The target was a zinc finger DksA/TraR C4-type domain-containing protein from unclassified Acidobacteriota.

Target sequence: MYRTLLLNKKAEFLVALGINFRHLAETQAAGVDPEQLLHEESLRLRLNRVLYNQLRQVEAALDRLDMGEYGECPACGAPIAHKRLQAVPWAKYCLACQETISSLHSAELVGVGEGD

Starting minibinder sequence: MKLDEEAKKYFEEVMKKAEKNLSDEEKKQIERNLEIVESDDVLPELFERFLYYAKKNKKDPKFIFYFLRLFVELVQ

The predicted pose of the binder on its target:
Amino acid sequence: MYRTLLLNKKAEFLVALGINFRHLAETQAAGVDPEQLLHEESLRLRLNRVLYNQLRQVEAALDRLDMGEYGECPACGAPIAHKRLQAVPWAKYCLACQETISSLHSAELVGVGEGD
Amino acid sequence: MKLDEEAKKYFEEVMKKAEKNLSDEEKKQIERNLEIVESDDVLPELFERFLYYAKKNKKDPKFIFYFLRLFVELVQ
Repeated sequence: MYRTLLLNKKAEFLVALGINFRHLAETQAAGVDPEQLLHEESLRLRLNRVLYNQLRQVEAALDRLDMGEYGECPACGAPIAHKRLQAVPWAKYCLACQETISSLHSAELVGVGEGD
Repeated sequence: MKLDEEAKKYFEEVMKKAEKNLSDEEKKQIERNLEIVESDDVLPELFERFLYYAKKNKKDPKFIFYFLRLFVELVQ
């Protein structure tokens, strides 16, 4: 049930990444300077990194299924709600723990990246 | 991910064929980028797609240098 959902998401992300990767390969093969390509395609590469990170989370969730750890929050031990897993099948944490983790990441970004 | 023997042999052949066309720095960059592929959580299915397109392009001996750089930019 969740394995099929995760495999479908993996396929969707691989197709999207594959289309973009094919585009980059064909553009470079046509003789476009790679440094210029990296500069001009910077938004596309950034969006592709987001897709790639989501794909990695799907693979990690499949690994958790294989190990029998899927659906259990590693931070608190509580089961992850079915409603949450239906919406985000690659979720690693229950909603409460995910909110705590997201707050810590936001604090790290504000304290390091922006430099007030 | 771990590069299998087929991929390692491919890059060894690429390095030999491009020896006069790649600088020492470019060769070192290829080696560093392959280390990133092996040390990172790069998905084998995506790397197989990279190899597919890399093998299709035989016209530019520097193609692999640039294409591997683009791949690493994508997965980082």

However plausible they seem, the structures and binding effects that follow were computed, never measured.

## Step 1: position 67

We began with F67→V in the binder's fourth helix, and the variant was expected to be a stronger binder. The phenylalanine had rested against target F21 and A25, whereas valine only grazed F21. The binder shifted, bringing its loop residue V42 against target L55 and E59, and letting its D40 hydrogen-bond to target Y52. A smaller side chain may have allowed a better overall fit. This design became the reference, our running best.

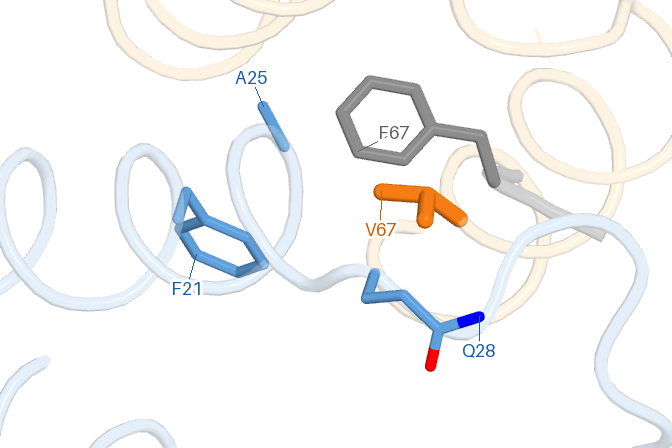
F67→V near target F21, A25 and Q28, with the old side chain gray, the new one orange and target residues blue. The close-ups each come from a single predicted structure, whose polar contacts are dashed; the text follows the consensus of the predictions, so the two can differ.

## Step 2: position 70

L70→N, in the same helix, scored level with the reference. Leucine had only brushed target L45, while asparagine lay against target F21 and L24 and hydrogen-bonded to Q28. The binder moved again, gaining salt bridges to target R56 and K10 but losing packing at A25 and E26. These changes may have cancelled out, and the swap was not kept.

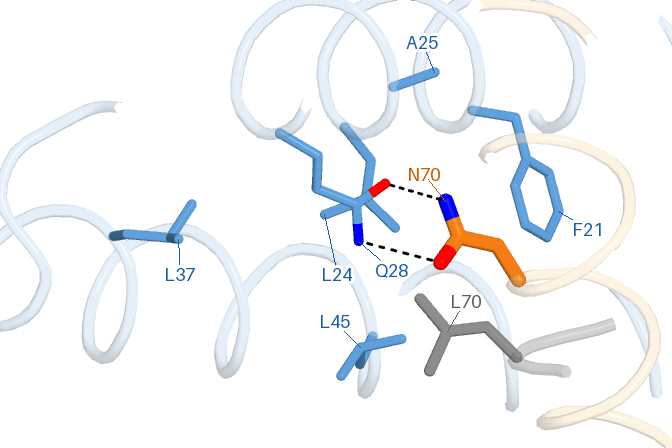
L70→N among target F21, L24, A25 and Q28.

## Step 3: positions 53, 71 and 73

With Y53→W/F71→I/E73→M, the design was more likely to bind, by the model. In the third helix, tryptophan still leaned on target R22, though without tyrosine's hydrogen bond. In the fourth, isoleucine took over the contact with target F21, and methionine preserved a backbone hydrogen bond with target R49 while adding nonpolar contact with P34. As the binder repositioned, its E45 formed a salt bridge with target K10. No swap could be credited alone, and all three entered the reference.

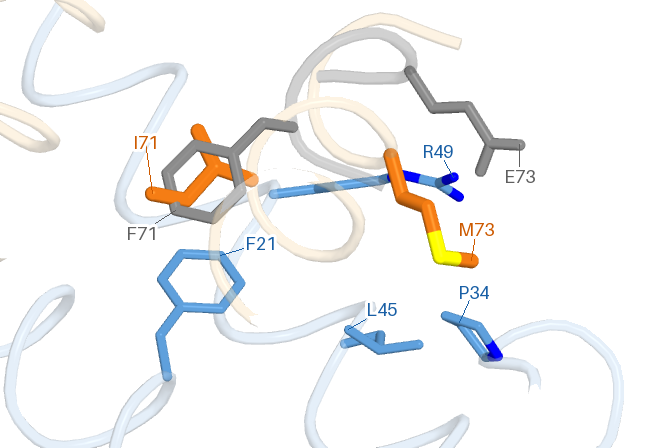
E73→M and F71→I beside target F21, P34, L45 and R49.

## Step 4: position 66

Y66→F was expected to make a much weaker binder. In the fourth helix, tyrosine had touched target A25, Q28, V32 and P34, with its hydroxyl hydrogen-bonded to the V32 backbone. Phenylalanine lacks that hydroxyl, and its ring settled against target P34, L37 and L38. The polar tip probably helped hold the ring in place, and we kept tyrosine.

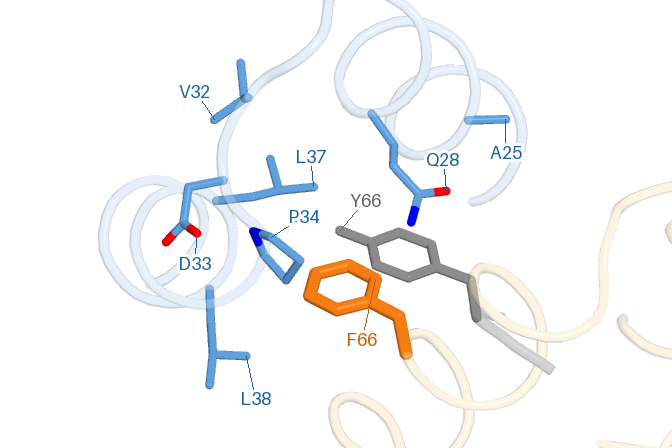
Y66→F with target Q28, V32, P34, L37 and L38.

## Step 5: positions 46, 71 and 74

Next came L46→K/I71→A/L74→F, which scored far below the reference. All three original side chains had met target F21, with binder L46 also reaching target L14 and L17, and binder L74 reaching target N48 and Y52. The variant could not be placed reliably, so its contacts were unknown. Adding charge, removing bulk or introducing a ring could each have disturbed this largely hydrophobic patch. None was retained.

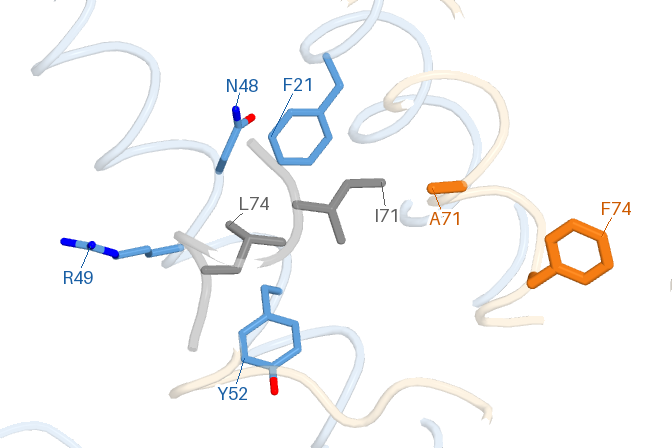
L74→F and I71→A near target F21, N48, R49 and Y52, with the variant laid onto the earlier design's pose.

## Step 6: position 63

F63→Y left the design about as likely to bind, by the model. This fourth-helix ring moved from target A25 and E26 to Q28 and A29, and the added hydroxyl showed no hydrogen bond to the target. Apparently one resting place served as well as the other, so the reference stood.

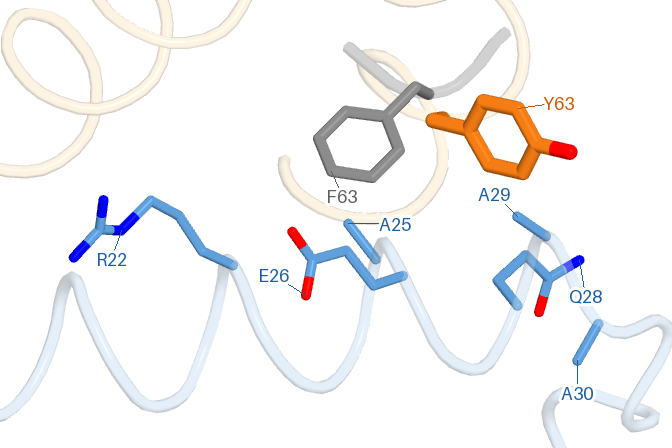
F63→Y alongside target A25, E26, Q28 and A29.

## Step 7: position 45

The E45→M variant, altered in the third helix, was expected to be a weaker binder. Glutamate had paired with the positive charge of target K10 while lying against L14. Methionine touched both but could form no salt bridge, suggesting that packing did not replace the charge attraction. Glutamate stayed.

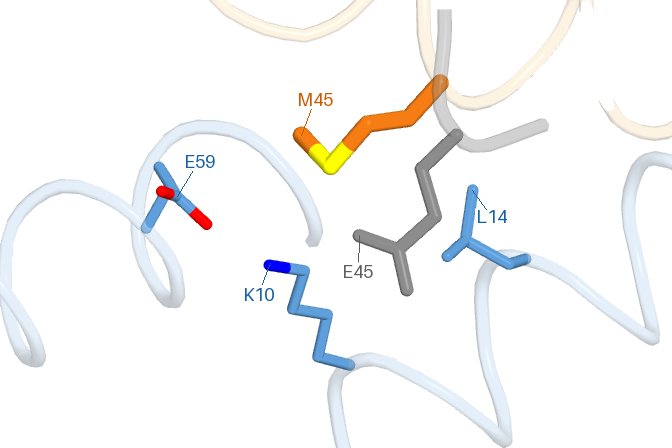
E45→M next to target K10 and L14.

## Step 8: position 69

R69→D scored about the same as the reference. From the fourth helix, arginine had formed a salt bridge with target D33 and touched P34, while aspartate made no lasting contact. That salt bridge seemed dispensable, or else was offset by new contacts, including a hydrogen bond from binder Y66 to target E41. The swap was set aside.

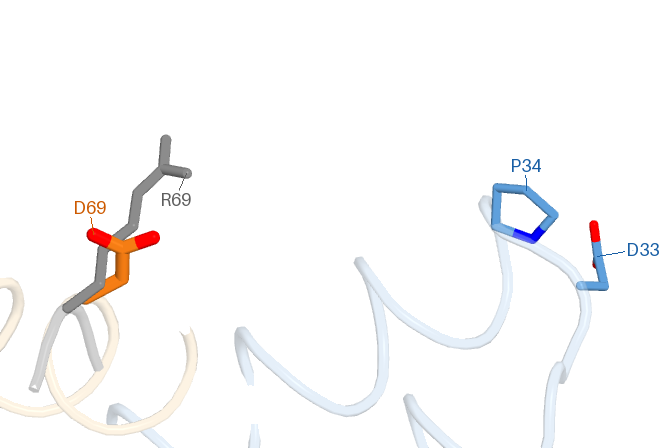
R69→D near target D33 and P34.

## Step 9: position 70

Tried again on the current reference, L70→N was expected to give a stronger binder. Here leucine had touched target F21, A25 and P34, whereas asparagine sat against L24. Its neighbors adjusted, with binder Y66 reaching target L24, binder V67 meeting target F21, and binder M73 meeting target L45. Since this swap had been neutral in step 2, its value apparently depended on the changes made in step 3. It joined the reference.

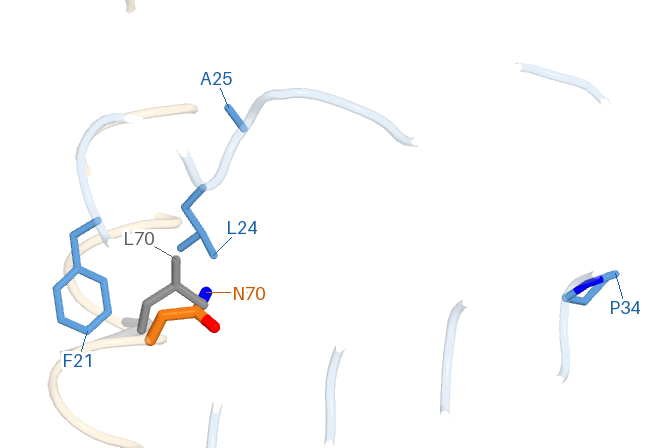
L70→N with target F21, L24, A25 and P34.

## Step 10: position 45

E45→R made binding less likely, by the model. The salt bridge with target K10 disappeared, and arginine scarcely reached target L14. With both a neutral and a positive replacement faring worse, the likely preference was for a negative charge facing that lysine. We again kept glutamate.

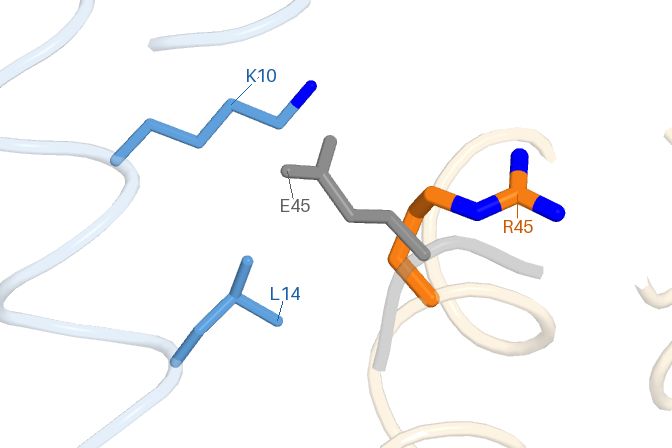
E45→R beside target K10 and L14.

## Step 11: positions 41, 67 and 74

The combination D41→N/V67→T/L74→F scored well below the reference. In the loop, neutral asparagine gave up aspartate's salt bridge with target R56. The more polar threonine only skimmed target F21 and A25, where valine had nestled against F21. Phenylalanine kept leucine's contacts with target F21, N48 and R49, but exchanged Y52 for L45. Any of these could have contributed to the large drop, and all were discarded.

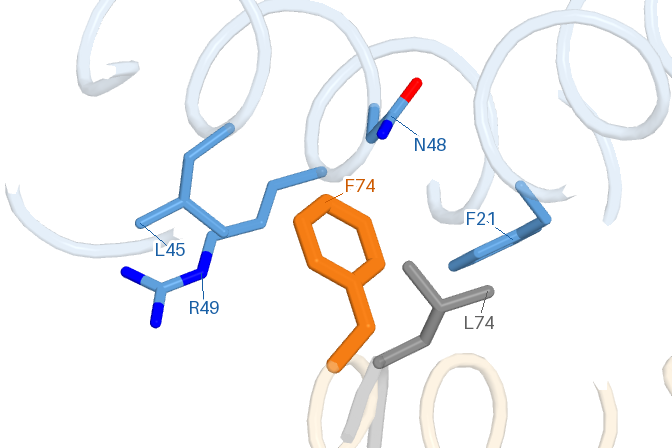
L74→F among target F21, L45, N48 and R49, with the old binder laid onto the new pose.

## Step 12: position 46

A far weaker binder was expected from L46→T. Leucine had stretched from the third helix to target L17 and F21, but threonine reached only L17. Binder D40 also lost its salt bridge with target R56. Threonine was probably too short and polar for this hydrophobic site, so leucine remained.

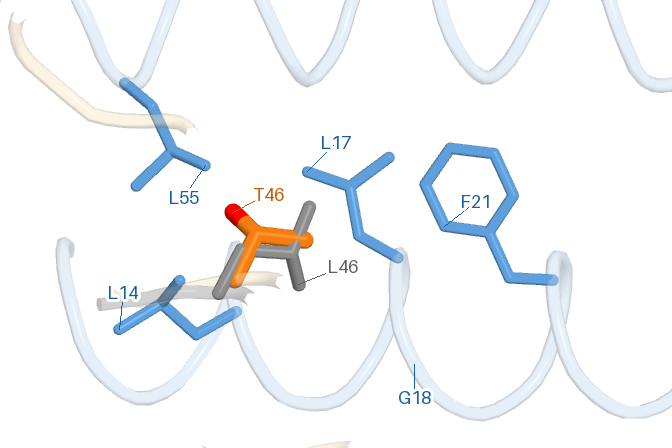
L46→T facing target L14, L17 and F21.

## Step 13: position 70

After N70→V, the design was much less likely to bind, by the model. Both side chains touched target L24, although binder L74 lost contact with target F21. Valine's branching close to the backbone may have disturbed the helix, but the contacts did not clearly explain so large a fall. Asparagine was retained.

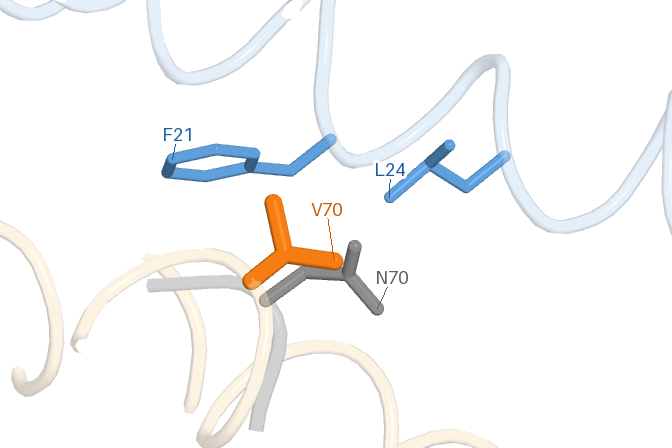
N70→V near target F21 and L24.

## Step 14: position 43

L43→K, in the third helix, scored far below the reference. Leucine had lain against target Y52, and with lysine there was no trustworthy arrangement of the complex. A charged side chain may have been a poor substitute for a compact nonpolar one against that ring. The reference was unchanged.

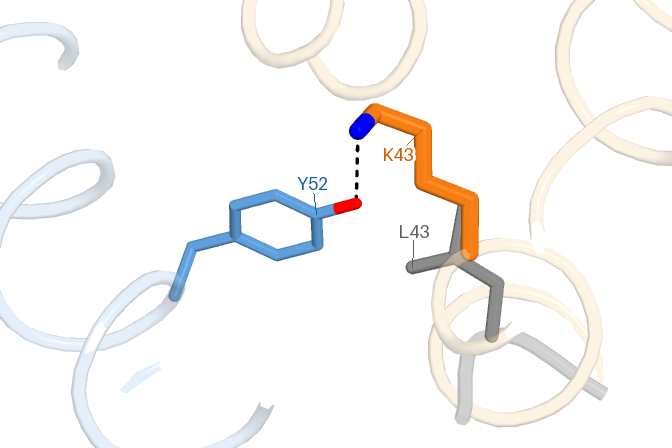
L43→K beside target Y52.

## Step 15: positions 50, 53 and 76

F50→Y/W53→L/Q76→G was expected to yield a much weaker binder. Both third-helix rings had leaned on target R22, while the binder's terminal glutamine had hardly touched target R49. The variant's placement was too uncertain to read contacts from. Disrupting the aromatic cover over R22 was a plausible cause, though the swaps were not separated. We kept none.

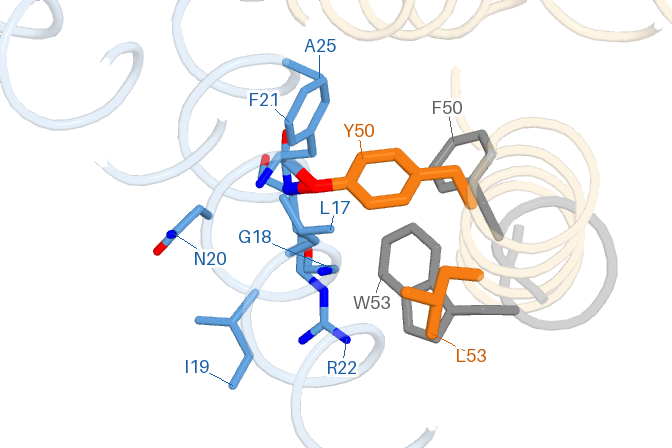
F50→Y and W53→L near target F21, R22 and A25.

## Step 16: position 63

F63→L scored above the reference. Phenylalanine had by now only a glancing contact with target A25, while leucine settled against Q28 and A29. Tyrosine had reached those same residues without benefit in step 6, so leucine's smaller shape, or the changed surroundings, may have mattered. The swap was kept.

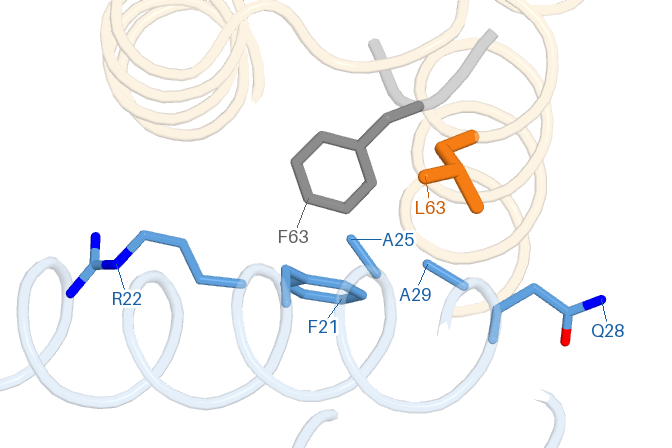
F63→L with target A25, Q28 and A29.

## What this target wants

The best design overall carried Y53→W/F63→L/F67→V/L70→N/F71→I/E73→M and was expected to be a far stronger binder than the start, with a confidently predicted interface.

Final sequence: MKLDEEAKKYFEEVMKKAEKNLSDEEKKQIERNLEIVESDDVLPELFERFLYWAKKNKKDPKLIFYVLRNIVMLVQ

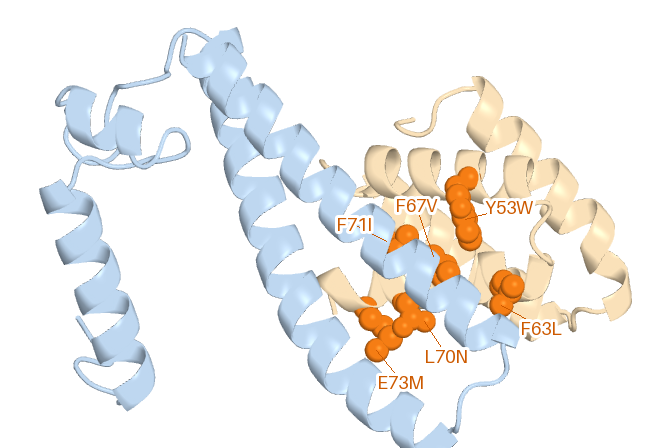
The final complex, with the target pale blue, the binder pale orange and side chains that differ from the start as orange spheres.

The predictions favored nonpolar packing around target F21, supplied by binder L46, F50, V67, I71 and L74, and around target Y52, supplied by binder V42, L43, L74 and V75. Binder F50 and W53 laid aromatic rings against target R22, and binder M73 met target L45, though these positions were never tested singly. Bigger was not always better, since valine at binder position 67 and leucine at 63 each outscored phenylalanine.

Polar groups were favored in particular places on the binder: glutamate at 45 opposite target K10, asparagine at 70 once its surroundings suited it, and tyrosine at 66, whose hydroxyl ended up bonded to target E41. Binder D40 also paired with target R56 in the final model.

The predictions argued against lysine at binder position 43, methionine or arginine at 45, threonine at 46, phenylalanine at 66 and valine at 70. Phenylalanine at 74 remained suspect, having appeared only alongside other swaps.